Student: What surface does this 94-residue minibinder cover on its target, a DUF4314 domain-containing protein?

The target sequence is: MNAKIVELLKRRYPAGTRVRLLKMEDPNPVPVGMLGTVEDVDDIGSLIVQWDNGRQLHVLHGIDEVEKIDS

The starting binder is: NKENERDIKEIDKILELISEAMKKISEGKYKEAAKLLGEIRDRLKKMFPGMREQEEVKKFLRGEDLTEEDWKYLKGYLGRISKALELIKKSLAQ

Predicted starting complex, target first:
């Protein structure tokens, strides 16, 4: 993974960022529209998200989609 | 370049292991899936030292027995990881 891209993701999604799931092709996803909180961004560009339904389920950059929500 | 070609080969190996693990999960062969998961995790961590483990992988690493629900969630996650690895491989081939 390009270290520049990971750095940009960390700046865009600092810990505490609220997000809404837009797209995830997983047979057992959190529902589209579910809200969650970003805890970290890892070396492959995954957003480490604690979802409001209790799951921790990574958002994979380039595969899954989220949007930031205003607080 | 030669570094990219080596990384591409390692990604292909990981993709093969993921395919096998997902098959074993679907067949309910969880002991075999666990062995493959360990190798997948070790190879991924070597390529990406800062990669964070998905919750069910952390449970596995703690030595806890995974439930059927845990394996179901892991299968979905592994499928998405395969897609992410394909994108990384494509980027390396440019």
């Amino acid at each position: 993974m390009n270290a520049k891209i990971v750095e940009l993701l960390k700046r865009r999604y600092p810990a505490g960022t609220r997000v809404r799931l837009l797209k995830m092709e997983d047979p057992n996803p959190v529902p589209v529209g579910m809200l969650g909180t970003v805890e970290d961004v890892d070396d492959i560009g995954s957003l480490i998200v604690q979802w409001d339904n209790g799951r921790q389920l990574h958002v994979l950059h380039g595969i899954d989609e989220v949007e930031k929500i205003d607080s | 370049n030669k570094e990219n070609e080596r990384d591409i080969k390692e990604i292909d190996k990981i993709l093969e292991l993921i395919s096998e693990a997902m098959k074993k999960i679907s067949e309910g062969k969880y002991k075999e899936a666990a062995k493959l998961l360990g190798e997948i995790r070790d190879r991924l961590k070597k390529m990406f030292p800062g990669m964070r483990e998905q919750e069910e992988v952390k449970k596995f690493l703690r030595g806890e027995d995974l439930t059927e629900e845990d394996w179901k969630y892991l299968k979905g996650y592994l499928g998405r990881i395969s897609k992410a690895l394909e994108l990384i491989k494509k980027s390396l081939a440019q």

Tutor: It covers loops and short stretches of strand, where the target's acidic E25, D26, D40, D42, D43 and D64 accompany the hydrophobic I44, I48, L60 and I63. The binder meets them with a loop carrying F48 through Q54 and with helix 4, including Y73, R80, I81, K83 and L87. Every structure and change in binding discussed here is computed, not measured.

Student: What does the binder mutation R52A do?

Tutor: It is predicted to destabilize the complex greatly. In the binder's loop, R52 forms a salt bridge with target D40, makes a backbone hydrogen bond to D42, and rests against D42 and I48. The alanine variant cannot be placed reliably, so which loss matters is unclear.

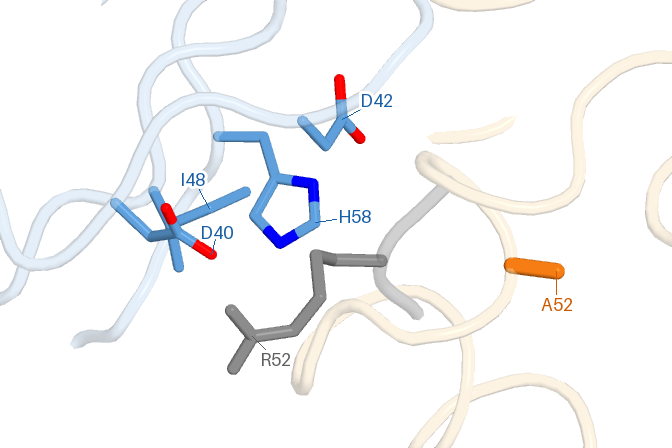
R52A laid onto the earlier design's pose, with the old side chain gray, the new one orange, and target D40, D42, I48 and H58 blue. Dashes in these pictures mark polar contacts in a single prediction; the text counts only contacts that most of the models share.

Student: And R52S?

Tutor: Predicted binding is about unchanged. Serine gives up the salt bridge but keeps the backbone bond and the packing, while binder G50 gains a backbone-to-backbone hydrogen bond with target D43. The positive charge therefore seems dispensable here. The starting design remains the incumbent, the best so far, on which each variant is built.

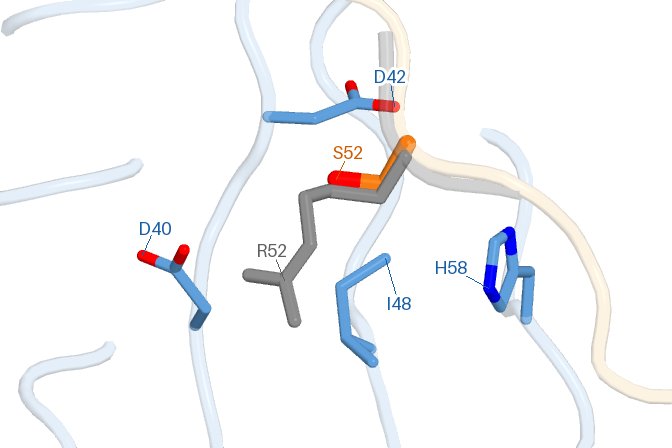
R52S beside target D40, D42, I48 and H58.

Student: What about G76A with R80K, in helix 4?

Tutor: That variant is predicted to bind much worse. Binder G76 only grazes target D26 and P27, whereas R80 forms salt bridges with D26 and D64, hydrogen-bonds to the H58 backbone and lies against M24 and E25. No dependable arrangement emerges for the variant, and this pairing cannot separate the mutations' effects.

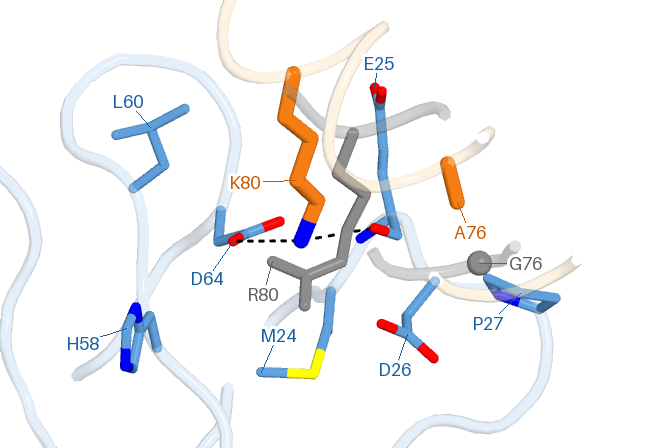
G76A and R80K near target D26, P27, H58 and D64.

Student: How do E55P and I88M fare together?

Tutor: They are predicted to stabilize the complex, and both enter the incumbent. In helix 3, proline settles against target Q56, which glutamate hardly reaches. In helix 4, methionine meets target M1, where isoleucine has no lasting contact. Binder Q54 also gains a hydrogen bond to target H58. Proline may steady the nearby loop and methionine may supply hydrophobic reach, but neither can be credited alone.

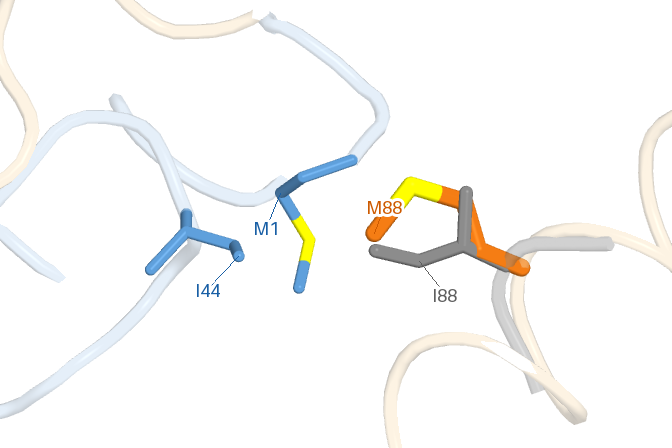
I88M with target M1 and I44.

Student: What happens with F48N?

Tutor: A large destabilization is predicted. The loop's F48 lies against target D43 and I44, and with asparagine the binder has no trustworthy placement. A small polar amide is probably a poor substitute for an aromatic ring against isoleucine.

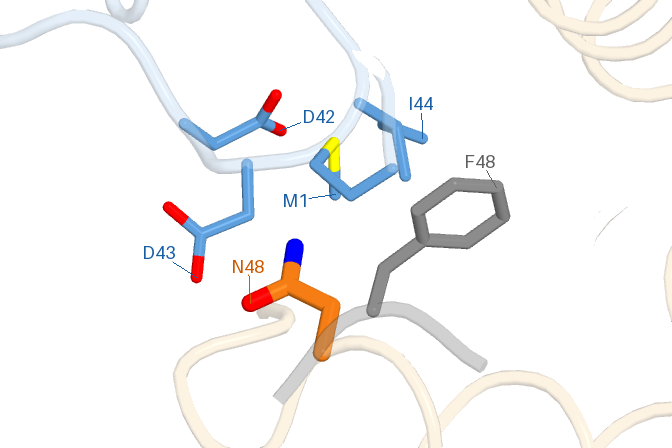
F48N among target M1, D42, D43 and I44.

Student: And K83H?

Tutor: It is predicted to bind worse. Histidine preserves this helix 4 position's contact with target I63 but loses the salt bridge to E25. Being shorter and mostly uncharged, it presumably complements that acid less well than lysine.

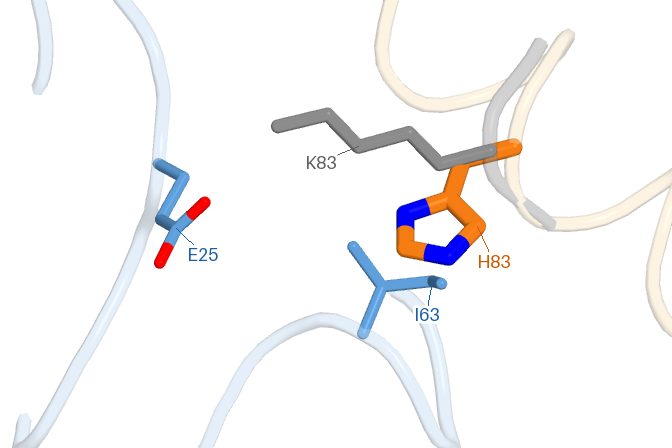
K83H beside target E25 and I63.

Student: What about L87F with M88I?

Tutor: The pair is predicted to destabilize the complex severely. On helix 4, L87 touches target I63, but phenylalanine finds no stable partner. I88 still reaches target M1 and adds I44, while binder R80 stops packing against D64. The bulky ring may fit poorly, though the blame cannot be assigned to it alone.

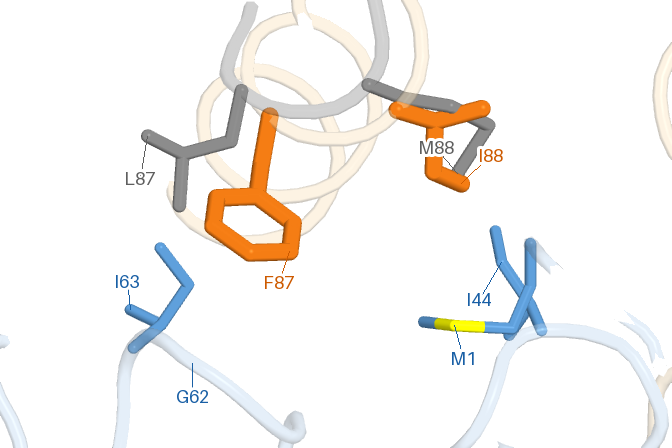
L87F and M88I with target M1, I44, G62 and I63.

Student: What does E53R do in the loop?

Tutor: This variant is predicted to bind worse. Glutamate only brushes target Q56 and H58, and arginine only H58. Binder Q54 loses hydrogen bonds to the Q56 backbone and to H58, and binder Y73 leaves target R55, although binder D7 and M47 pick up target M1. Extra positive charge finds no acidic partner and seems instead to shift the interface.

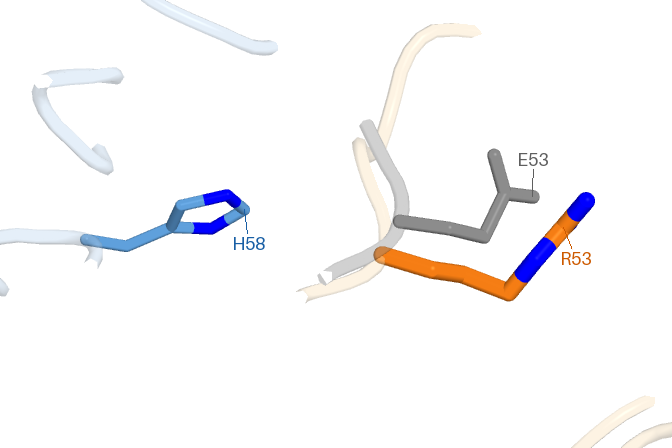
E53R near target H58.

Student: And R80K combined with M88I?

Tutor: Much worse binding is predicted. Lysine keeps the salt bridges to target D26 and D64, but trades the H58 backbone bond for one to the E25 backbone and leaves M24. Binder residue 88 moves from target M1 to I44. Elsewhere, binder Q54 loses hydrogen bonds while E56 gains a salt bridge to target R55. Keeping the charge pairs appears insufficient, although either mutation could contribute.

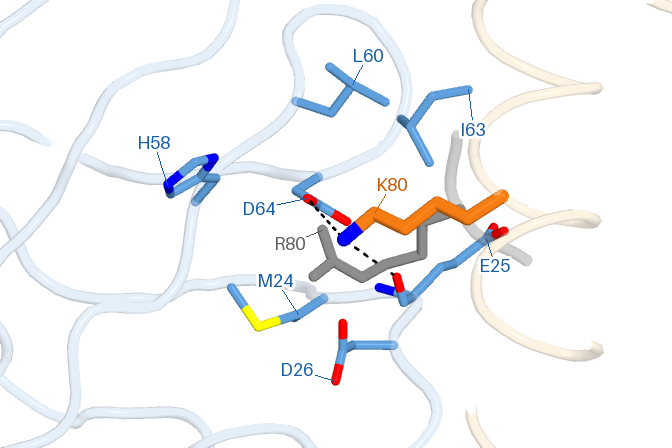
R80K among target M24, E25, D26, H58 and D64.

Student: How about R80Y?

Tutor: It is predicted to destabilize the complex sharply, leaving no credible bound structure to inspect. Tyrosine lacks the charge to replace arginine's salt bridges with target D26 and D64, and its rigid ring may also suit the site poorly.

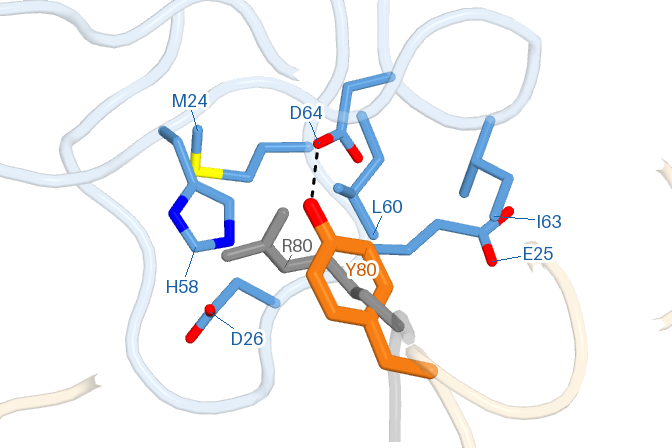
R80Y with target M24, D26, H58, I63 and D64.

Student: What about I18L, in helix 1?

Tutor: It is predicted to bind better and joins the incumbent. Neither side chain makes sustained contact with the target, and binder Q54 even loses a hydrogen bond to target H58. The contacts do not explain this gain.

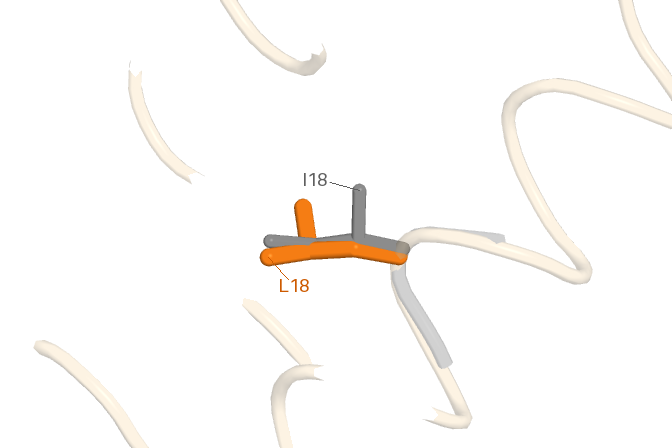
I18L, with no target residue close enough to be drawn.

Student: And A84M?

Tutor: This mutation is predicted to stabilize the complex, so it is carried forward too. Alanine on helix 4 scarcely reaches target L60 and I63, whereas methionine nestles against both and against I44. Binder F48 also gains contact with target D43. A long, flexible, nonpolar side chain plausibly fills space that alanine leaves over this hydrophobic patch.

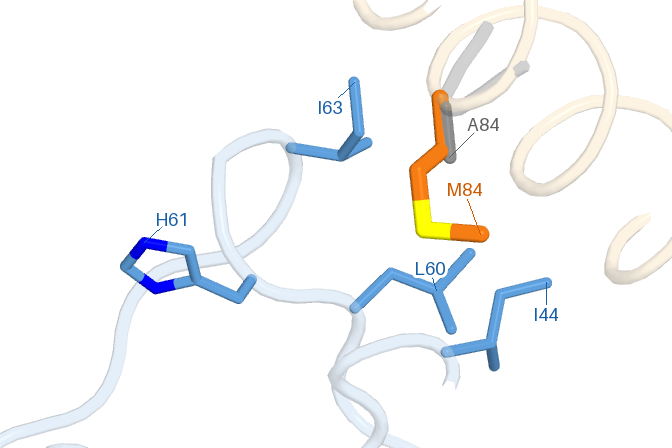
A84M beside target I44, L60, H61 and I63.

Student: What does R52T do to this incumbent?

Tutor: It is predicted to bind far worse. Threonine retains the backbone bond to target D42 and contact with I48, and adds H58, but loses the D40 salt bridge and D42 packing. Binder E56 gains contacts along target R55 to L57, while binder Q54, Y73 and R80 lose contacts with Q56, R55 and M24, respectively. Since serine is tolerated, albeit in the starting design, threonine's branched shape may matter more than the missing charge.

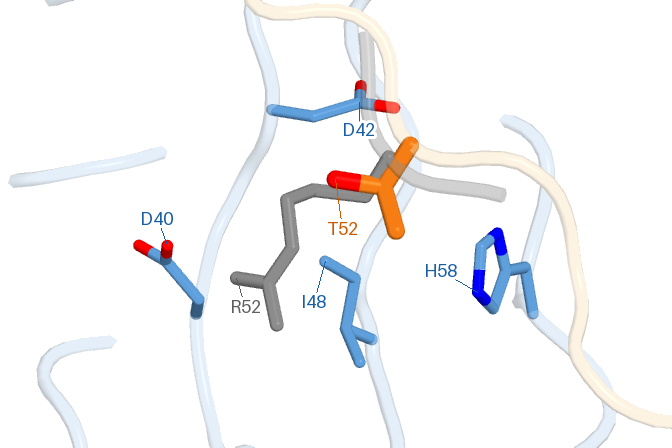
R52T near target D40, D42, I48 and H58.

Student: And R52Y?

Tutor: Here too, the prediction is strong destabilization. Tyrosine replaces the salt bridge to target D40 with a hydrogen bond and keeps the D42 and I48 contacts. Yet the same gains and losses appear elsewhere as with threonine, suggesting that a reasonable local fit can come at a cost to the wider interface.

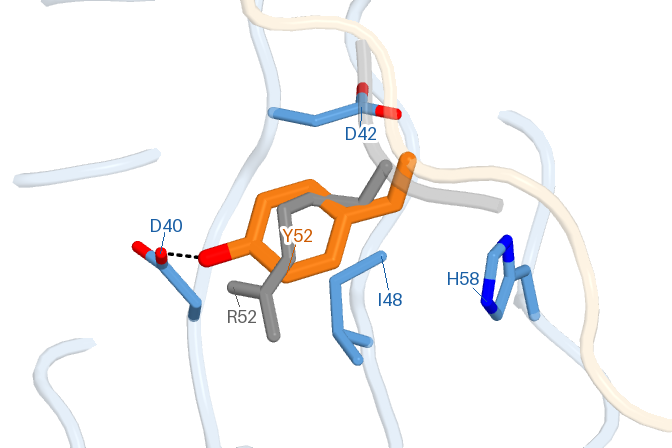
R52Y with target D40, D42, I48 and H58.

Student: What happens with M84E?

Tutor: The variant is predicted to bind much worse. Methionine's packing against target I44, L60 and I63 dwindles to glancing contact, and binder R80 no longer packs against D64. New contacts from binder K72 to target N28 and from L87 to G62 do not compensate. A carboxylate is probably costly on a hydrophobic patch surrounded by acids.

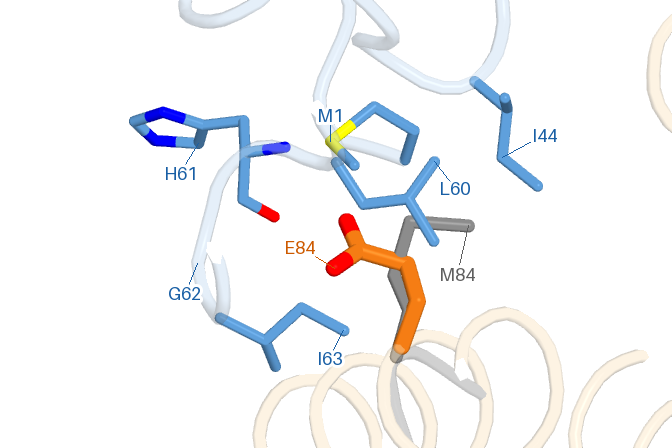
M84E among target I44, L60, H61, G62 and I63.

Student: What about R80K by itself?

Tutor: It is predicted to destabilize the complex greatly. Arginine links target D26, D64 and the H58 backbone, while the lysine variant has no convincing placement. This isolates the mutation as harmful in the incumbent. Arginine's flat guanidinium group likely provides a reach and hydrogen-bonding geometry that lysine's amine cannot match.

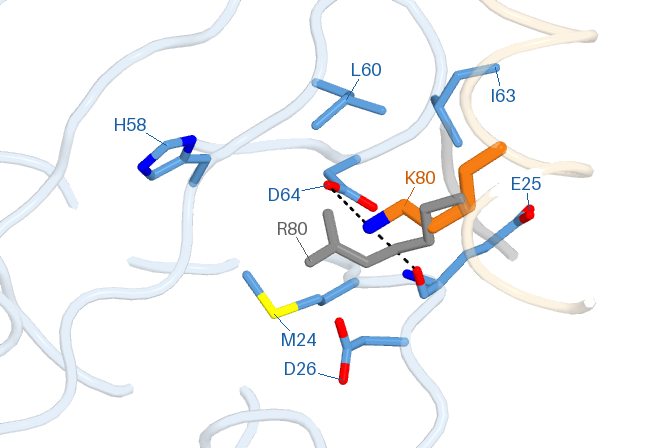
R80K beside target M24, D26, H58, I63 and D64.

Student: Which design comes out best overall?

Tutor: The one carrying I18L, E55P, A84M and I88M. It is predicted to bind far better than the start, with a confidently modelled interface.

Its sequence is: NKENERDIKEIDKILELLSEAMKKISEGKYKEAAKLLGEIRDRLKKMFPGMREQPEVKKFLRGEDLTEEDWKYLKGYLGRISKMLELMKKSLAQ

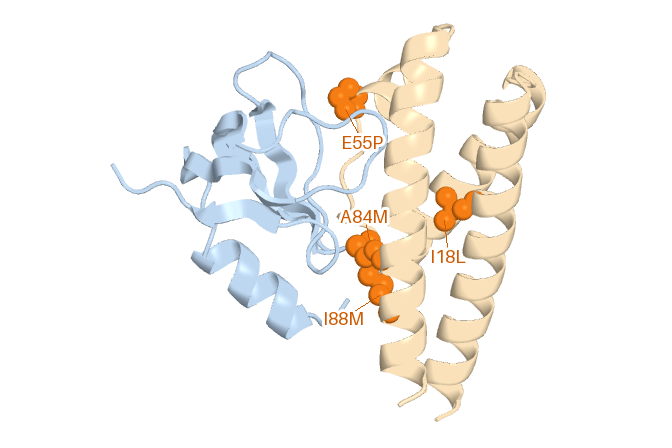
The whole final complex, with the target pale blue, the binder pale orange, and side chains that differ from the start as orange spheres.

Student: So what does this target want from a binder?

Tutor: The predictions favor precisely placed positive charges beside nonpolar packing. On binder helix 4, that means arginine at 80 for target D26, D64 and the H58 backbone, and lysine at 83 for E25. Methionine at 84 covers target I44, L60 and I63, flanked by binder I81, L87 and M88, while Y73 rests on target N28 and R55.

In the binder's loop, they favor phenylalanine at 48 against target I44, backbone hydrogen bonds from 50 and 52 to D43 and D42, and glutamine at 54 along the Q56 and H58 backbone. Position 52 takes arginine, or serine in the starting design. P55 and M88 are supported only as a pair, and L18 helps for no evident reason.

The predictions argue against lysine or tyrosine at 80, histidine at 83, an acid at 84, asparagine at 48, arginine at 53, L87F combined with M88I, and alanine, threonine or tyrosine at 52.